The target was flagellar FliJ protein from Listeriaceae.

Target sequence: MHDKDREIDSWNQRLRHVADDQYAKEREIRRQKQLLDEVDFVHNRNNRLFHELGSTWHRDREMAVFLDTQRHEYQRQHFHVVDGMEEEQVRMEREKRALIEKESDYYAARRKVELGGEQV

Starting minibinder: MKSEIEKVGEEIIEVGEKLAKLLDDLGKEEAAKVLKKAVDVIEEGIKLIVELKDSGDPEEAKEWLKKGIRLLVKVVKKFAK

This is the structural model for those sequences.
Amino acid sequence: MHDKDREIDSWNQRLRHVADDQYAKEREIRRQKQLLDEVDFVHNRNNRLFHELGSTWHRDREMAVFLDTQRHEYQRQHFHVVDGMEEEQVRMEREKRALIEKESDYYAARRKVELGGEQV
Amino acid sequence: MKSEIEKVGEEIIEVGEKLAKLLDDLGKEEAAKVLKKAVDVIEEGIKLIVELKDSGDPEEAKEWLKKGIRLLVKVVKKFAK
Repeated sequence: MHDKDREIDSWNQRLRHVADDQYAKEREIRRQKQLLDEVDFVHNRNNRLFHELGSTWHRDREMAVFLDTQRHEYQRQHFHVVDGMEEEQVRMEREKRALIEKESDYYAARRKVELGGEQV
Repeated sequence: MKSEIEKVGEEIIEVGEKLAKLLDDLGKEEAAKVLKKAVDVIEEGIKLIVELKDSGDPEEAKEWLKKGIRLLVKVVKKFAK
């Protein structure tokens, strides 16, 4: 078995690993988008709940103050969560692009060996 | 006929259970546990609201609803961390 054949096998192994990493990253990105969609859906339903509770307890001053306080805190934290999730999405997309670049580099390195180019 | 608050509560329970599973799959177990508890408390609060239409003692329902709402805010705070 030639040293060239072993080197090509090594690059093929690296290419399989980077492809697995790309697939795992793509799955992470899909899961994050799904989670964000679910968070947004729950948010809309929570807003309806606060509205209905306000209607039910509109003459109860203690309850009205409580509901208003909790609604404001909920909204503030919700937007903080969404901002963080969107930042994470950007990070994951950047990492995916880096894996694509890494794969391109590995293909180029393997082709160089396949053509027998020692200095190229 | 189901009231509007019963319909909204059922939707929150359904989505909350789905979201809790996603959180478990992502390794965010503490947030999932708090969300499951919030769903249980909201369910109990809805039962009390339905009973209030027939009974007329709102103070017990208020305390259950306060508990549920505080848990909802706690879930969002857990996400924010």

All structures and binding outcomes here were predicted by computer rather than measured.

## Design 1: Glu11 and Ile69

With glutamine in place of Glu11 and phenylalanine in place of Ile69, the binder ranked worse than the starting sequence, its parent. Glu11, on helix 1, had formed salt bridges with target Arg45 and Arg48, while Ile69, on helix 3, had nestled among target Phe50, Leu53, Phe66 and Gln70. The variant could not be placed reliably; lost charge or crowding may have been responsible.

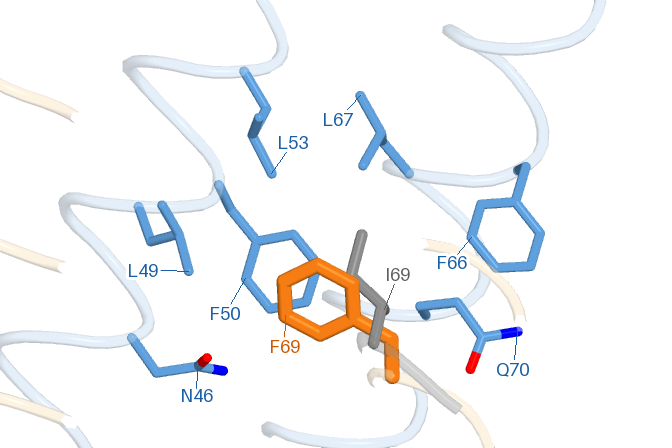
Phenylalanine in place of Ile69 near target Phe50, Leu53 and Phe66, with the old side chain gray, the new orange and target residues blue. Here and below, any dashes link polar atoms that lie close in one sampled model; the text counts only contacts that most of the models share.

## Design 2: Lys18 and Arg70

Tyrosine in place of both Lys18 and Arg70 was predicted to weaken binding. Lys18 had paired with target Glu38, and Arg70 had rested on target Phe66. Neutral tyrosine cannot form that salt bridge, a possible explanation, though the new binding arrangement was uncertain.

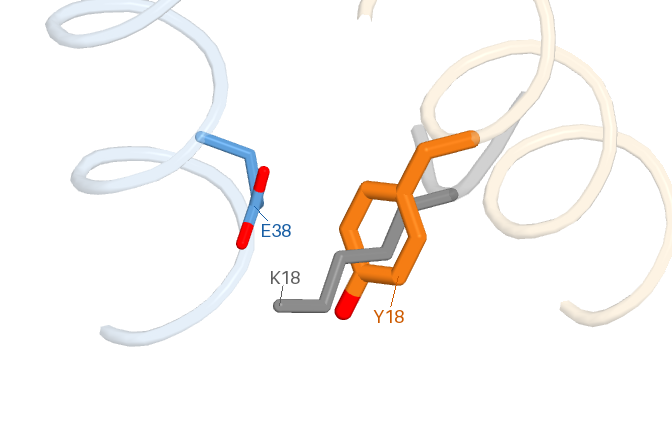
Tyrosine in place of Lys18, beside target Glu38.

## Design 3: Leu65 and Val73

Asparagine in place of both Leu65 and Val73 was computed to be unfavorable. Leu65 had touched target Leu53 and Trp57, and Val73 had met target Glu73 and Tyr74. No dependable complex emerged, but polar amides probably suited these largely hydrophobic contacts poorly.

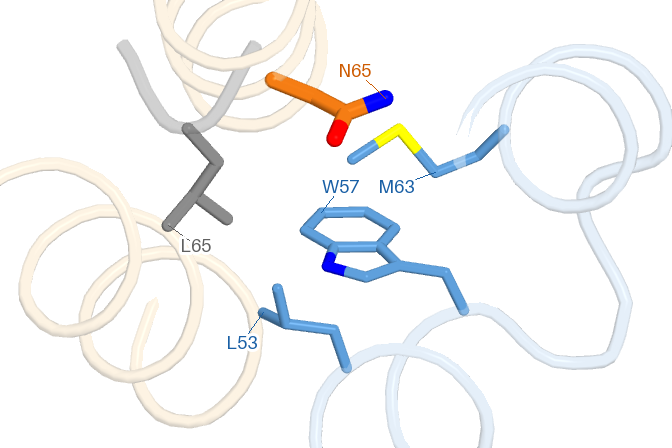
Asparagine in place of Leu65, overlaid on the parent's pose near target Leu53, Trp57 and Met63.

## Design 4: Lys62 and Leu65

Isoleucine in place of Lys62 and proline in place of Leu65 gave a design that ranked worse, with no clear placement on the target. Lys62 had bridged to target Asp60 and Glu62 while lying against Trp57 and Met63. Isoleucine removed its charge, and proline may have distorted helix 3.

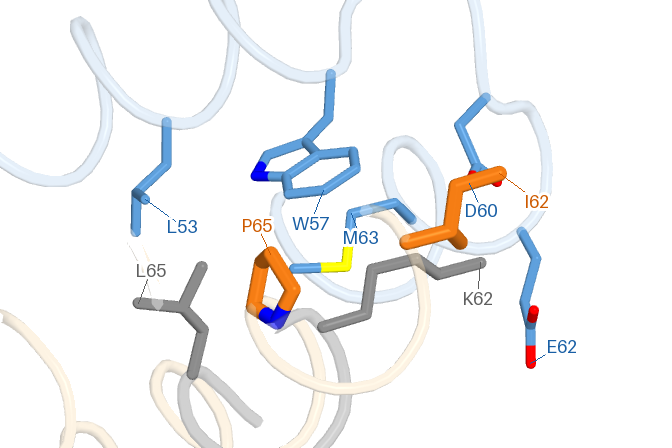
Isoleucine in place of Lys62 and proline in place of Leu65, overlaid on the parent's pose near target Trp57, Asp60 and Glu62.

## Design 5: Ala80

With glutamate in place of Ala80, the modelled interface deteriorated. The alanine, near the end of helix 3, had sat against target His80. A longer, charged side chain perhaps fitted poorly there, although the complex was too uncertain to tell.

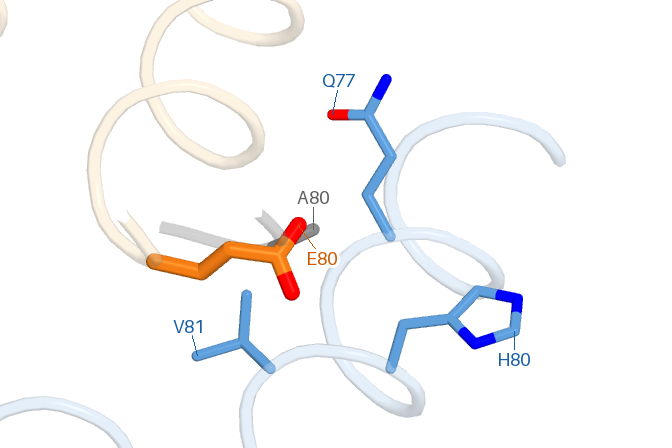
Glutamate in place of Ala80, near target Gln77, His80 and Val81.

## Design 6: Leu65 and Lys74

Alanine in place of Leu65, with glutamate in place of Lys74, ranked far better, and this design became the parent. Ala65 kept contact with target Trp57 but not Leu53; binder position 74 had no stable contact before or after. On helix 1, Val8 gained target Arg45, Val15 and Leu19 gained target Glu38, and Ile5 lost target Glu52. The smaller residue may have let the helices settle differently, but neither substitution was tested alone.

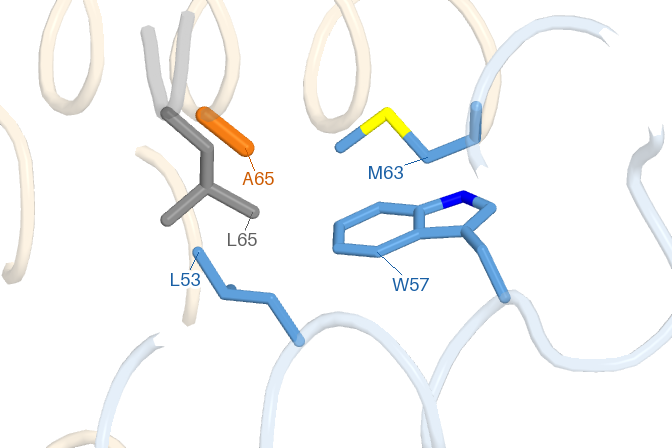
Alanine in place of Leu65, near target Leu53, Trp57 and Met63.

## Design 7: Lys62

Histidine in place of Lys62 was predicted to weaken binding greatly, and left the binder's position unresolved. Shorter and mostly neutral, histidine probably could not reproduce lysine's salt bridges to target Asp60 and Glu62.

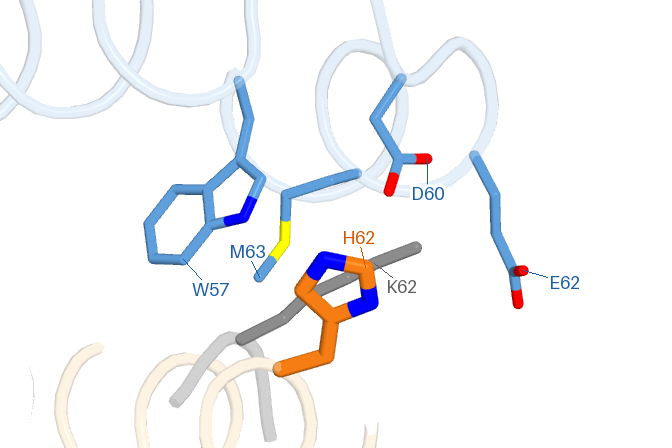
Histidine in place of Lys62, near target Trp57, Asp60, Glu62 and Met63.

## Design 8: Val34

Alanine in place of Val34 ranked worse. Neither residue at this helix 2 position consistently touched the target, although binder Lys62 lost its packing against target Asp60. The contacts offered no direct explanation.

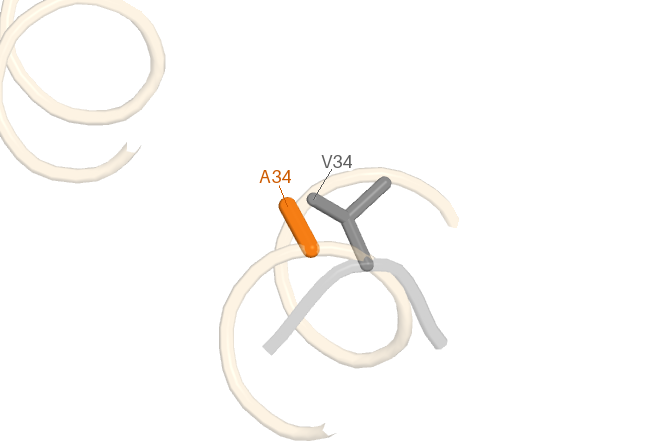
Alanine in place of Val34, with no target residue close enough to draw.

## Design 9: Lys62

The design with arginine in place of Lys62 was expected to be a weaker binder. Arginine retained the salt bridges to target Asp60 and Glu62, but close packing with Asp60 disappeared, as did binder Lys66's bridge to target Glu62. Binder Glu59 also moved away from the like-charged target Asp60. Positive charge alone seemed insufficient; the broader side chain may have disturbed its neighbors.

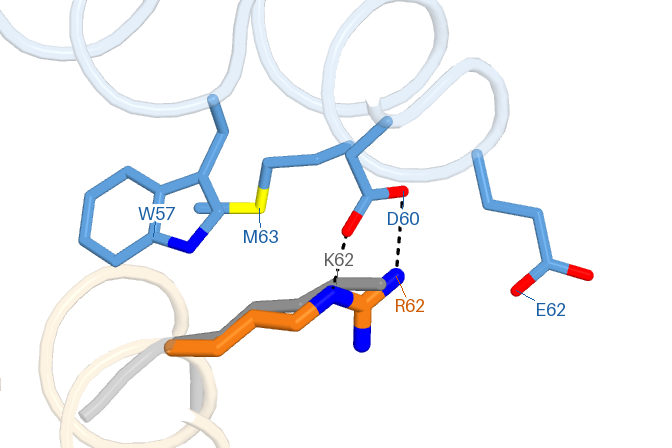
Arginine in place of Lys62, near target Trp57, Asp60, Glu62 and Met63.

## Design 10: Val15 and Phe79

With alanine in place of Val15 and leucine in place of Phe79, the modelled interface improved, and both were carried forward. Ala15 kept target Phe41 but gave up Glu38 and Val42, while Leu79 preserved the contact with target Val81. Binder Ile5, Ile49 and Ala65 picked up target Glu52, Trp57 and Leu53, respectively. Reduced bulk at either site may have allowed closer seating elsewhere.

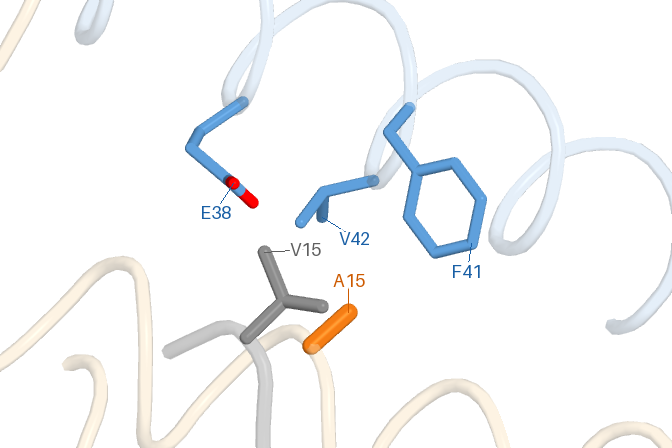
Alanine in place of Val15, near target Glu38, Phe41 and Val42.

## Design 11: Glu11 and Ala65

Glutamine in place of Glu11 and aspartate in place of Ala65 were together computed to be highly unfavorable. No trustworthy arrangement was found. Glutamine lacked the charge that had paired with target Arg45 and Arg48, and aspartate put a charge where alanine had met hydrophobic target Leu53 and Trp57. Either could have been costly.

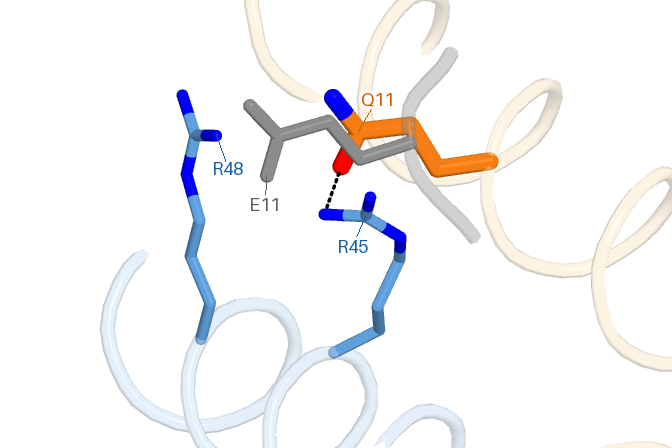
Glutamine in place of Glu11, near target Arg45 and Arg48.

## Design 12: Ile12

Valine in place of Ile12 was predicted to strengthen binding, giving a new parent. One carbon smaller, valine still touched target Arg45 and Leu49. Binder Val8 exchanged target Arg45 for Glu52, while binder Ala15 and Ile42 reached target Val42 and Leu49, respectively. The trim apparently let surrounding residues approach the target.

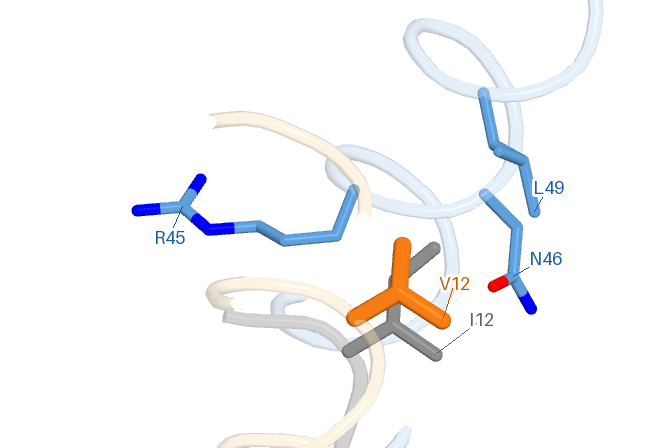
Valine in place of Ile12, near target Arg45, Asn46 and Leu49.

## Design 13: Val8 and Leu72

Aspartate in place of Val8, combined with valine in place of Leu72, ranked far worse. Asp8 gained a salt bridge to target Arg48, but lost target Leu49 and lay near the negative Glu52. Binder position 72 switched from target Asn46 to Tyr74. Repulsion and lost hydrophobic packing may have outweighed the new bridge.

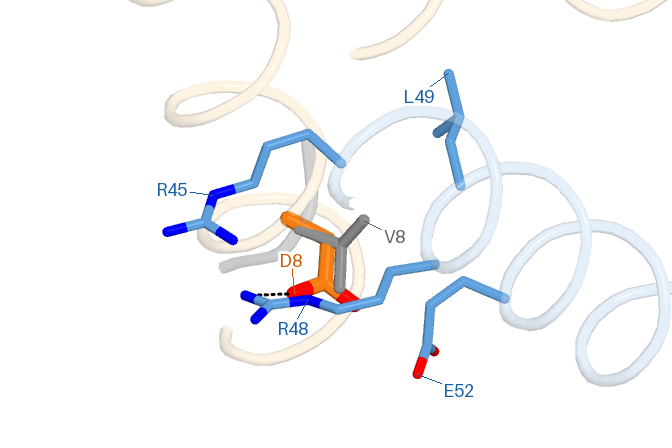
Aspartate in place of Val8, near target Arg48, Leu49 and Glu52.

## Design 14: Leu72 and Leu79

With alanine in place of Leu72 and phenylalanine in place of Leu79, the modelled interface deteriorated sharply. Ala72 no longer reached target Asn46, whereas Phe79 still met target Val81. Despite some gains elsewhere, binder Ile5 lost target Leu53 and binder Ile42 lost target Leu49. A gap at position 72 was plausible, though restored bulk at 79 may have contributed.

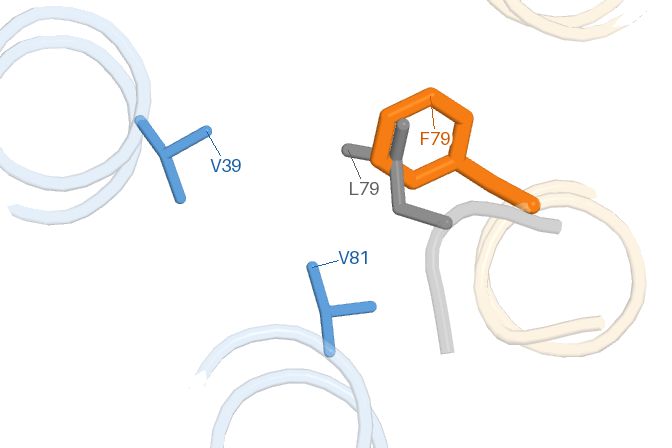
Phenylalanine in place of Leu79, near target Val39 and Val81.

## Design 15: Ile42 and Lys66

Leucine in place of Ile42 and glycine in place of Lys66 were expected to make a much weaker binder, whose placement remained uncertain. Ile42 had touched target Leu49; Lys66 had paired with target Glu62 and lain across Met63 and Phe66. Glycine removed that side chain and possibly loosened helix 3, while leucine's different branching may also have mattered.

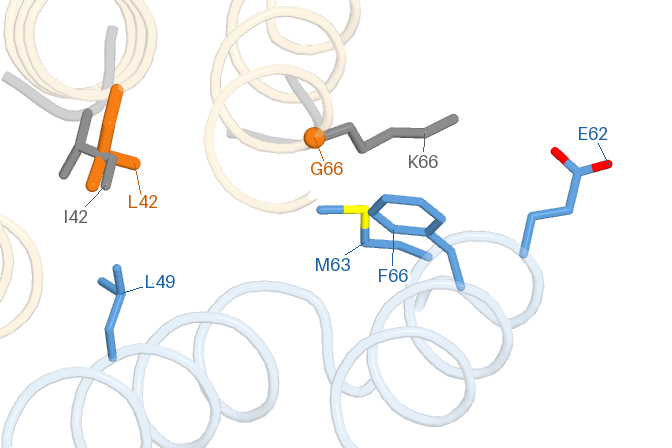
Glycine in place of Lys66 and leucine in place of Ile42, near target Leu49, Glu62, Met63 and Phe66.

## Design 16: Glu4 and Val12

Tyrosine in place of Glu4, with isoleucine in place of Val12, ranked far worse. Tyr4 stayed against target Glu52 without glutamate's like charge, and Ile12 kept target Arg45 and Leu49. However, the contacts gained in design 12 vanished, suggesting that isoleucine again held its neighbors away. Tyrosine's share was unknown.

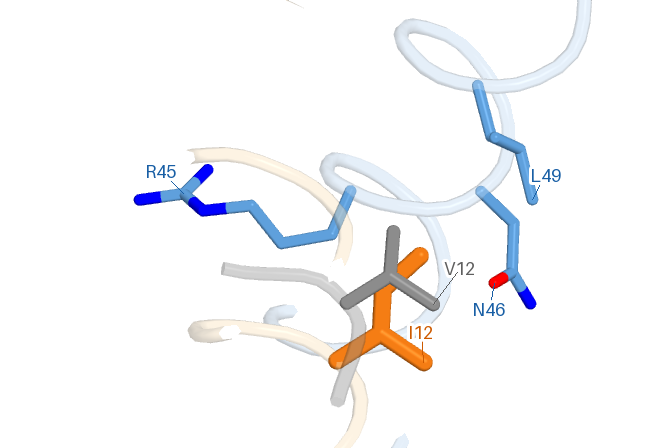
Isoleucine in place of Val12, near target Arg45, Asn46 and Leu49.

## Design 17: Glu11 and Leu72

Aspartate in place of Glu11 and glycine in place of Leu72 were predicted to weaken binding markedly. The shorter acid still bridged to target Arg48 but no longer to Arg45. Gly72 lost target Asn46 and only grazed Tyr74. Reduced reach and a more flexible helix were both plausible causes.

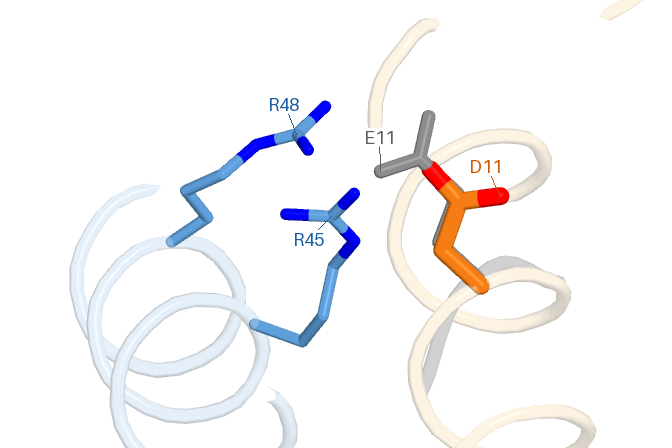
Aspartate in place of Glu11, near target Arg45 and Arg48.

## The overall best and what the predictions favored

Design 12 was the best, ranking far better than the start, with a confidently modelled interface. Its substitutions gave it Val12, Ala15, Ala65, Glu74 and Leu79.

Final sequence: MKSEIEKVGEEVIEAGEKLAKLLDDLGKEEAAKVLKKAVDVIEEGIKLIVELKDSGDPEEAKEWAKKGIRLLVEVVKKLAK

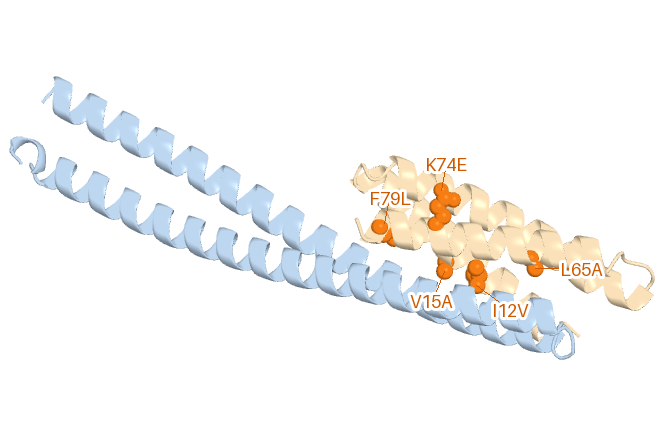
The final complex, with the target pale blue, the binder pale orange and side chains that differ from the start as orange spheres.

The predictions favored a nonpolar binder face, with Ile5, Val8, Val12, Ile42, Ile49, Ala65 and Ile69 covering target Leu49, Phe50, Leu53, Trp57 and Phe66. Smaller nonpolar residues were preferred at binder positions 12, 15, 65 and 79, though only valine at 12 was isolated. Position 72 appeared to need leucine's length.

Around that face, they favored long, complementary charges: binder Glu11 for target Arg45 and Arg48, binder Lys18 for target Glu38, and binder Lys62 and Lys66 for the target's Asp60/Glu62 patch. At binder position 62, lysine outranked both arginine and histidine.

Single substitutions argued against alanine at binder position 34 and glutamate at 80. Paired ones suggested avoiding polar residues at 8, 65 and 73, extra bulk at 69, and glycine or proline within helix 3.